Client: My target is the nicotinamide-nucleotide amidohydrolase PncC from Alphaproteobacteria: MNVTDLLDEAKRLGVMIATAESCTGGMVAAALTDIPGSSAVVERSFVTYTNRAKQEMLGVKPTTLDAVGAVSEEVALEMAEGALAHAPVHLTVSITGIAGPGGSEFKPEGRVCFGLAGSGLPTTTETIEFGALGRDQVRLAARDHALKLLQTGLSRIAENQGG

The starting design is an 80-residue minibinder: MLEHFQKYLADFEKKDEVTEGEFEELRRQAKGAYAYFTKLFESGNPAYAEELKEINAVAMGLERQVWRYAKRFGVEIPDN

Where does it sit?

Consultant: Its second and third helices gather around the target loop E105, F106, K107 and P108. Helix 2 also reaches target E129, helix 3 meets target R111 and A67, and the tail lies by target N51 and D66. None of these binders has been made or assayed, so structures and outcomes alike are predictions.

Client: The opening round is F41->W/E63->L. What happens?

Consultant: The modelled interaction gets much weaker. In the starting design, binder F41 rests against target E129, while binder E63 touches target F106 and forms a salt bridge with K107. The variant cannot be placed reliably. Leucine cannot keep that bridge, and tryptophan adds bulk, but this round cannot separate their effects.

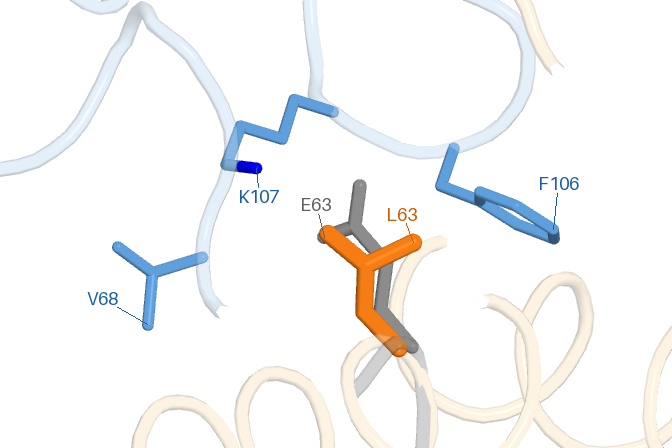
E63->L overlaid on the earlier pose near target V68, F106 and K107, with the old side chain gray, the new one orange and target residues blue. Dashes in these pictures mark polar contacts in a single prediction; only those that persist from model to model count as bonds in the text.

Client: What about A30->T?

Consultant: The modelled interaction gets stronger, making this the current lead. Both side chains touch target F106 from helix 2, and the slightly larger threonine may fit the ring more snugly. Binder R27 also gains contact with F106, and binder D79 with target T50, while binder K31 loses its salt bridge to target E105.

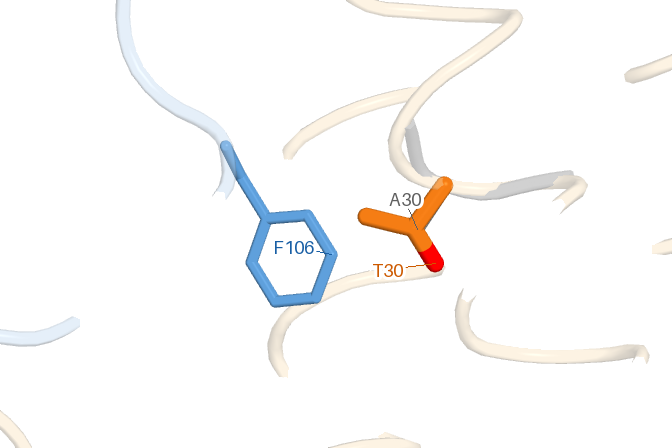
A30->T beside target F106.

Client: And T30->F at the same position?

Consultant: That weakens the modelled interaction greatly. Threonine sits against target F106, whereas phenylalanine leaves no dependable pose. Since alanine and threonine both fit, I infer that the space is too tight for a ring. T30 stays.

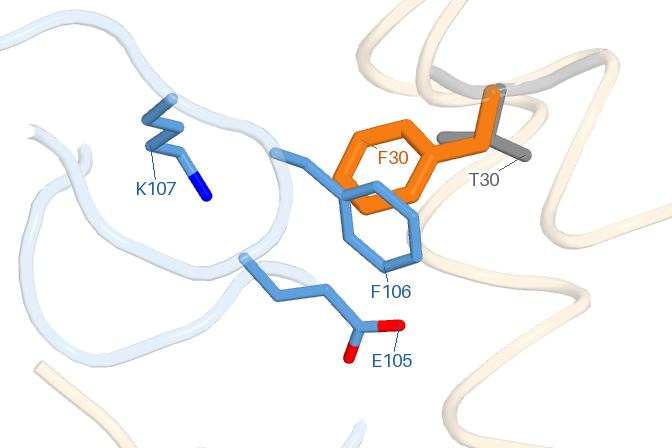
T30->F overlaid on the earlier pose, with target E105, F106 and K107.

Client: How does W67->R fare?

Consultant: It strengthens the modelled interaction and joins T30 in the current lead. On helix 3, tryptophan leans on target F106; arginine instead lies along target D66, A67 and V68, despite the like charge of target K107 nearby. Binder I77 shifts from D66 to F106, and binder D79 gains a hydrogen bond to the backbone of target A70, so the tail may contribute.

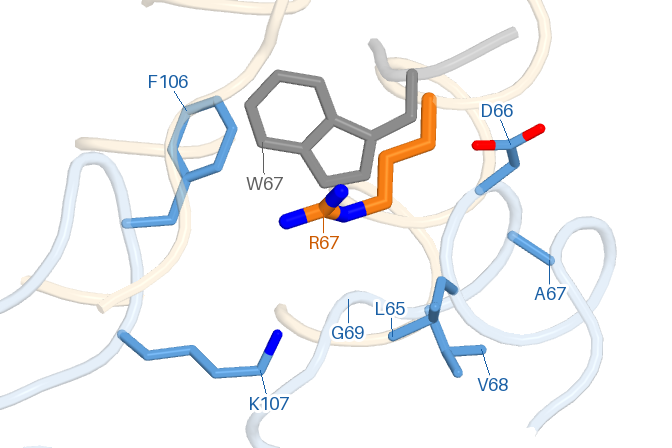
W67->R with target L65 through G69, F106 and K107.

Client: What does R27->Y/V66->A do?

Consultant: The modelled interaction becomes stronger, and both edits enter the current lead. On helix 2, binder R27 has a salt bridge to target E105; tyrosine replaces it with a hydrogen bond and lies against both E105 and F106. On helix 3, the smaller alanine keeps valine's contact with F106. Aromatic packing or reduced crowding could help, but neither edit is tested alone.

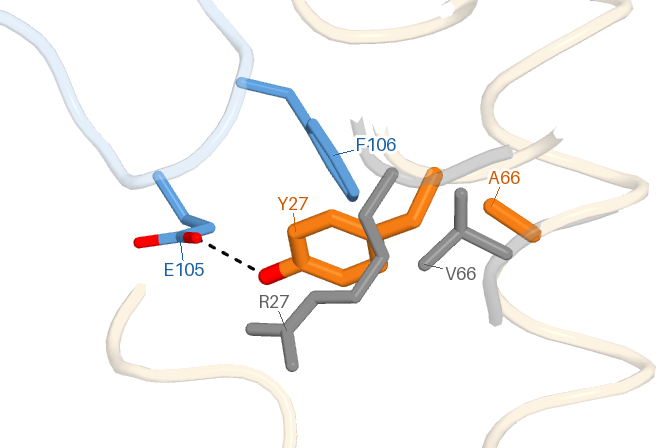
R27->Y/V66->A beside target E105 and F106.

Client: What comes of Y34->V?

Consultant: A much weaker modelled interaction. From helix 2, valine touches the same target residues as tyrosine, F106, K107 and P108, and binder N80 even gains backbone hydrogen bonds, so the contacts alone don't explain it. Perhaps a broad ring covers this loop better than a short, branched side chain.

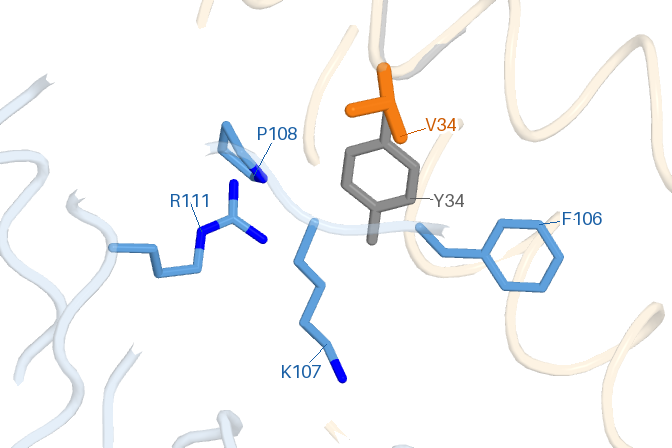
Y34->V with target F106, K107, P108 and R111.

Client: Suppose the round is R64->L/R67->V?

Consultant: The modelled interaction weakens sharply. In the current lead, binder R64 forms a salt bridge with target E74, and binder R67 lies against target A67 and V68. Leucine only grazes A67, and valine scarcely reaches target D66 and A67. Lost charge pairing and lost reach are both plausible causes.

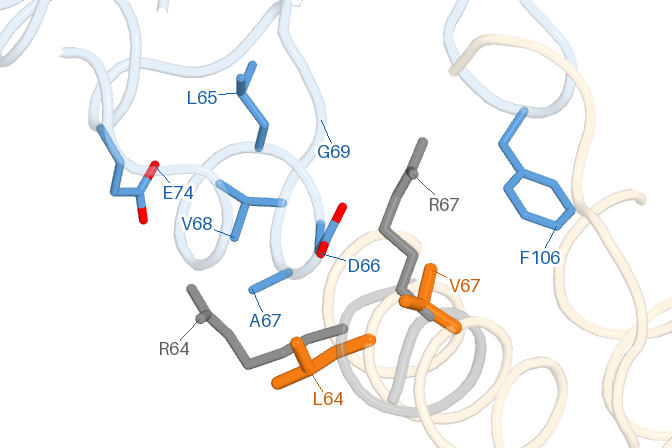
R64->L/R67->V with target L65 through G69, E74 and F106.

Client: And R67->W, restoring the original residue?

Consultant: The modelled interaction comes out far weaker. Tryptophan now touches target D66, A67 and G69, but misses V68, which arginine reaches. A rigid ring may follow this surface less well than a long, flexible chain.

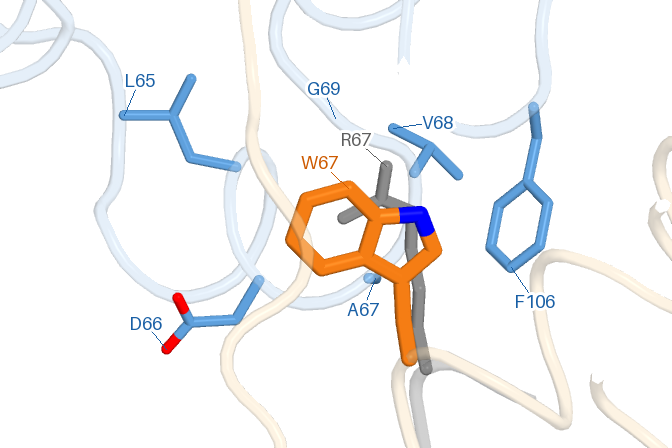
R67->W near target L65 through G69 and F106.

Client: What about R67->I?

Consultant: This makes the modelled interaction much weaker. Isoleucine touches target D66 in place of A67 and V68, and the bridge between binder R64 and target E74 disappears. New contacts from binder K71 and N80 apparently do not compensate.

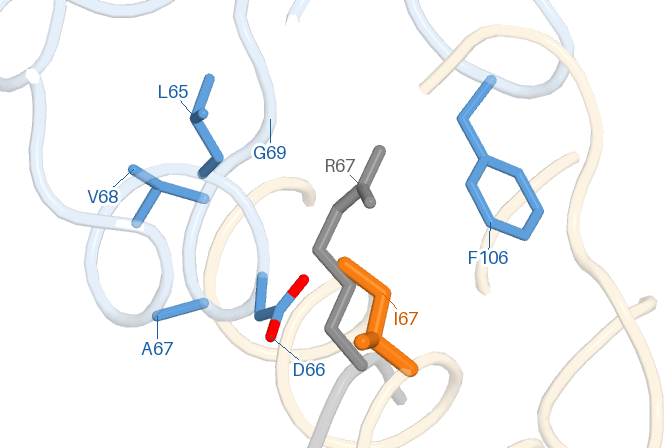
R67->I near target L65 through G69 and F106.

Client: How does E63->Q turn out?

Consultant: The modelled interaction is greatly weakened. Glutamine is about the size of glutamate and still touches target F106, but being neutral, it loses the salt bridge to target K107. That suggests the charge matters here. The bridge from binder K31 to target E105, present again in the current lead, also goes.

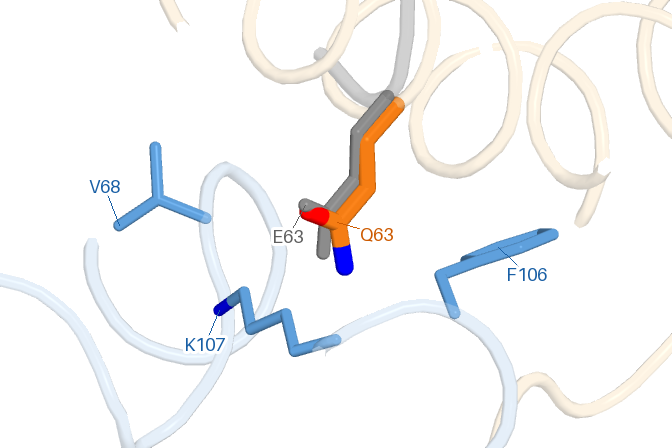
E63->Q with target V68, F106 and K107.

Client: And R72->K?

Consultant: The modelled interaction stays about the same. Neither side chain makes a lasting target contact from this helix 3 position, and the charge is preserved. The current lead keeps R72.

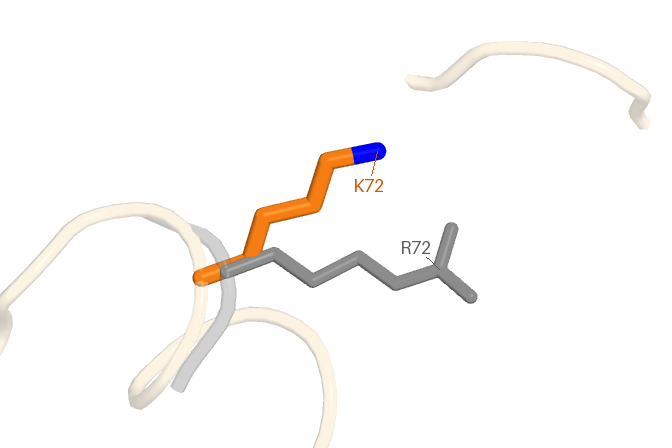
R72->K, with no target residue close enough to draw.

Client: What happens with R67->E/P78->D?

Consultant: The pair leaves the modelled interaction far weaker. Glutamate only brushes target D66 and A67, giving up arginine's packing. In the tail, proline's contact with target E105 becomes a backbone-to-backbone hydrogen bond. Both edits put negative charge near acidic target residues, so repulsion is possible at either.

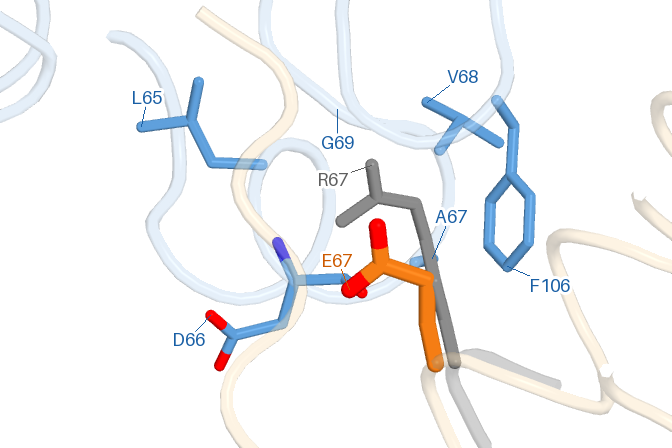
R67->E near target L65 through G69 and F106.

Client: And R67->E alone?

Consultant: The modelled interaction again gets much weaker, so this edit needs no partner to do harm. Arginine's contacts with target A67 and V68 give way to an uncertain placement. Glutamate is shorter and may be repelled by target D66, though there is no reliable pose to confirm it.

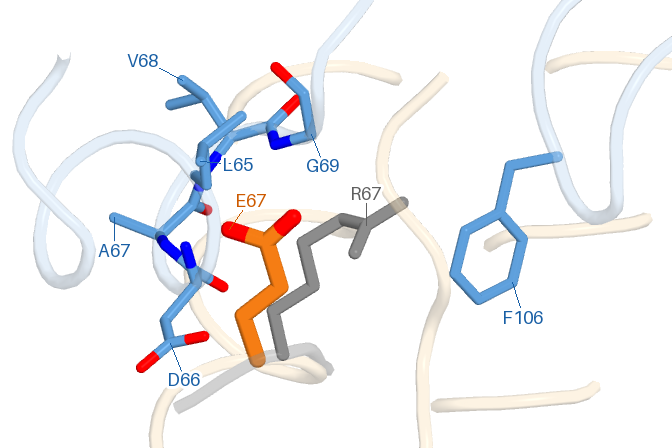
R67->E overlaid on the earlier pose, with target L65 through G69 and F106.

Client: What does the round with R67->V/I77->K show?

Consultant: A large weakening of the modelled interaction. Besides R67's contacts on the target helix, the current lead has binder I77 against target E105 and F106. The variant has no trustworthy pose. Lysine may suit the F106 ring poorly, but losing arginine could account for the result by itself.

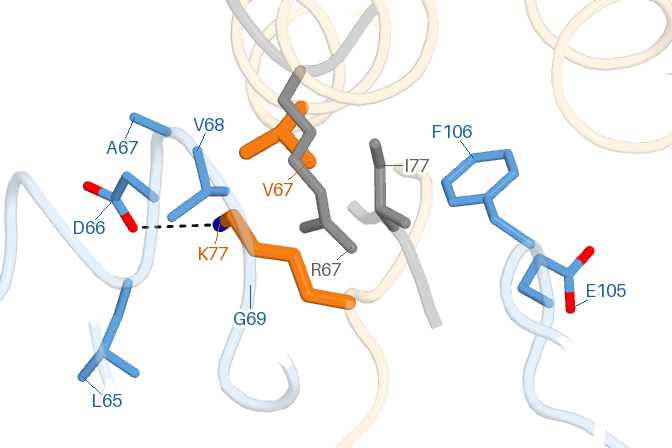
R67->V/I77->K with target L65 through G69, E105 and F106.

Client: How about F41->Y?

Consultant: The modelled interaction gets weaker. On helix 2, phenylalanine rests on target E129 and G131. Tyrosine keeps E129 and hydrogen-bonds to its backbone, but loses G131. The new bond may not repay the lost packing and the cost of taking a hydroxyl out of water.

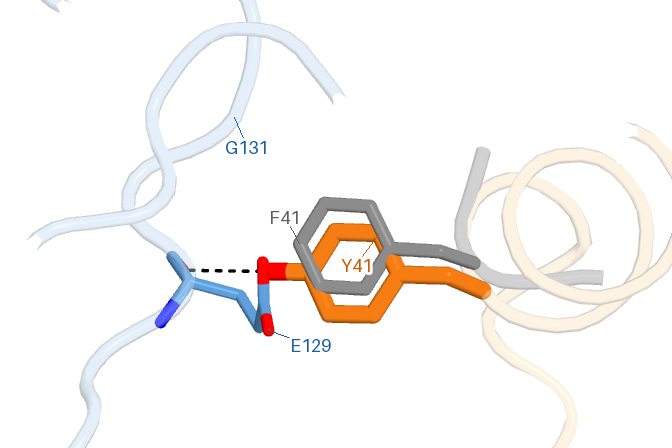
F41->Y beside target E129 and G131.

Client: What is the effect of K31->T?

Consultant: It weakens the modelled interaction. Lysine extends from helix 2 to pair with target E105 and lie against F106. Threonine has no charge and only skims F106, so both length and charge probably count.

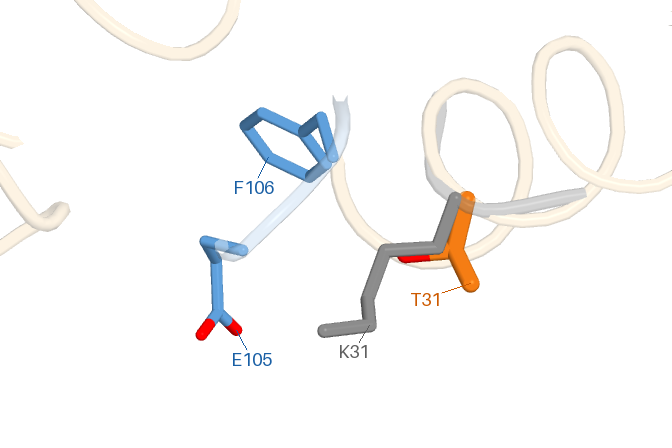
K31->T beside target E105 and F106.

Client: And E63->Y?

Consultant: The modelled interaction becomes far weaker. Glutamate touches target F106 and pairs with K107, while the tyrosine variant cannot be confidently positioned. Bulk may contribute, but leucine, glutamine and tyrosine all lack the negative charge, which is the simplest shared explanation.

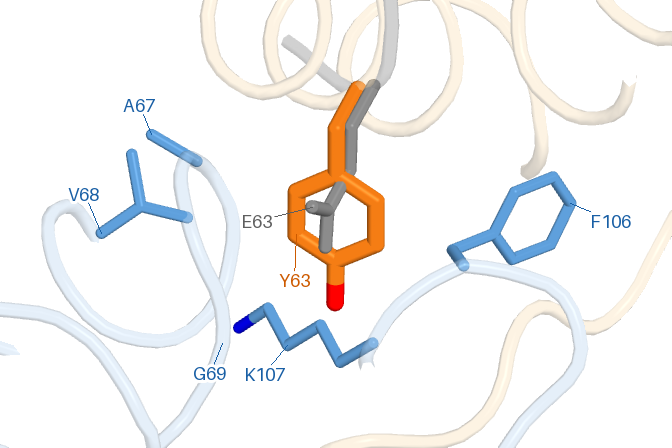
E63->Y overlaid on the earlier pose, with target A67, V68, G69, F106 and K107.

Client: Which design is best overall?

Consultant: The one carrying R27->Y/A30->T/V66->A/W67->R, whose modelled interaction is much stronger than the starting design's and whose interface is confidently predicted: MLEHFQKYLADFEKKDEVTEGEFEELYRQTKGAYAYFTKLFESGNPAYAEELKEINAVAMGLERQARRYAKRFGVEIPDN

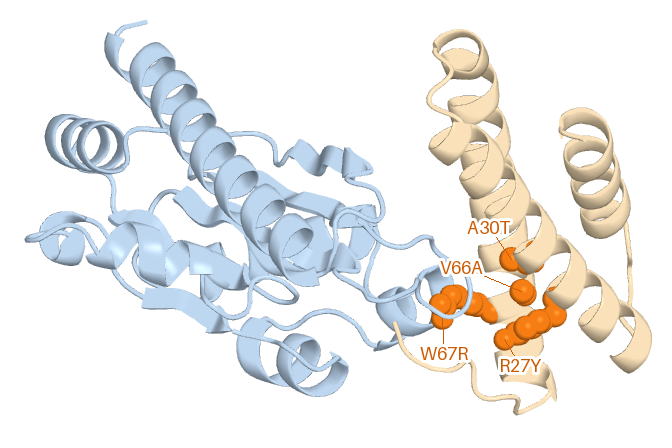
The whole final complex, with the target pale blue, the binder pale orange and side chains that differ from the start as orange spheres.

Client: So what does this target want from a binder?

Consultant: The predictions favor enclosing target F106 and its loop, using a compact threonine at binder position 30 and an aromatic ring at 34. Binder Y27 and A66 are favored as a pair, and I77 adds contact from the tail. Around that core, they favor complementary charges: binder E63 for target K107, binder K31 for target E105 and, less certainly, binder R64 for target E74. At binder position 67, the long, positive arginine beats every alternative tried, and at 41 phenylalanine is preferred against target E129 and G131.

The predictions argue against a bulky ring at binder position 30, short side chains at 31 or 34, removing the charge at 63, or replacing R67. They also caution against trading existing packing for an extra hydrogen bond, as at position 41.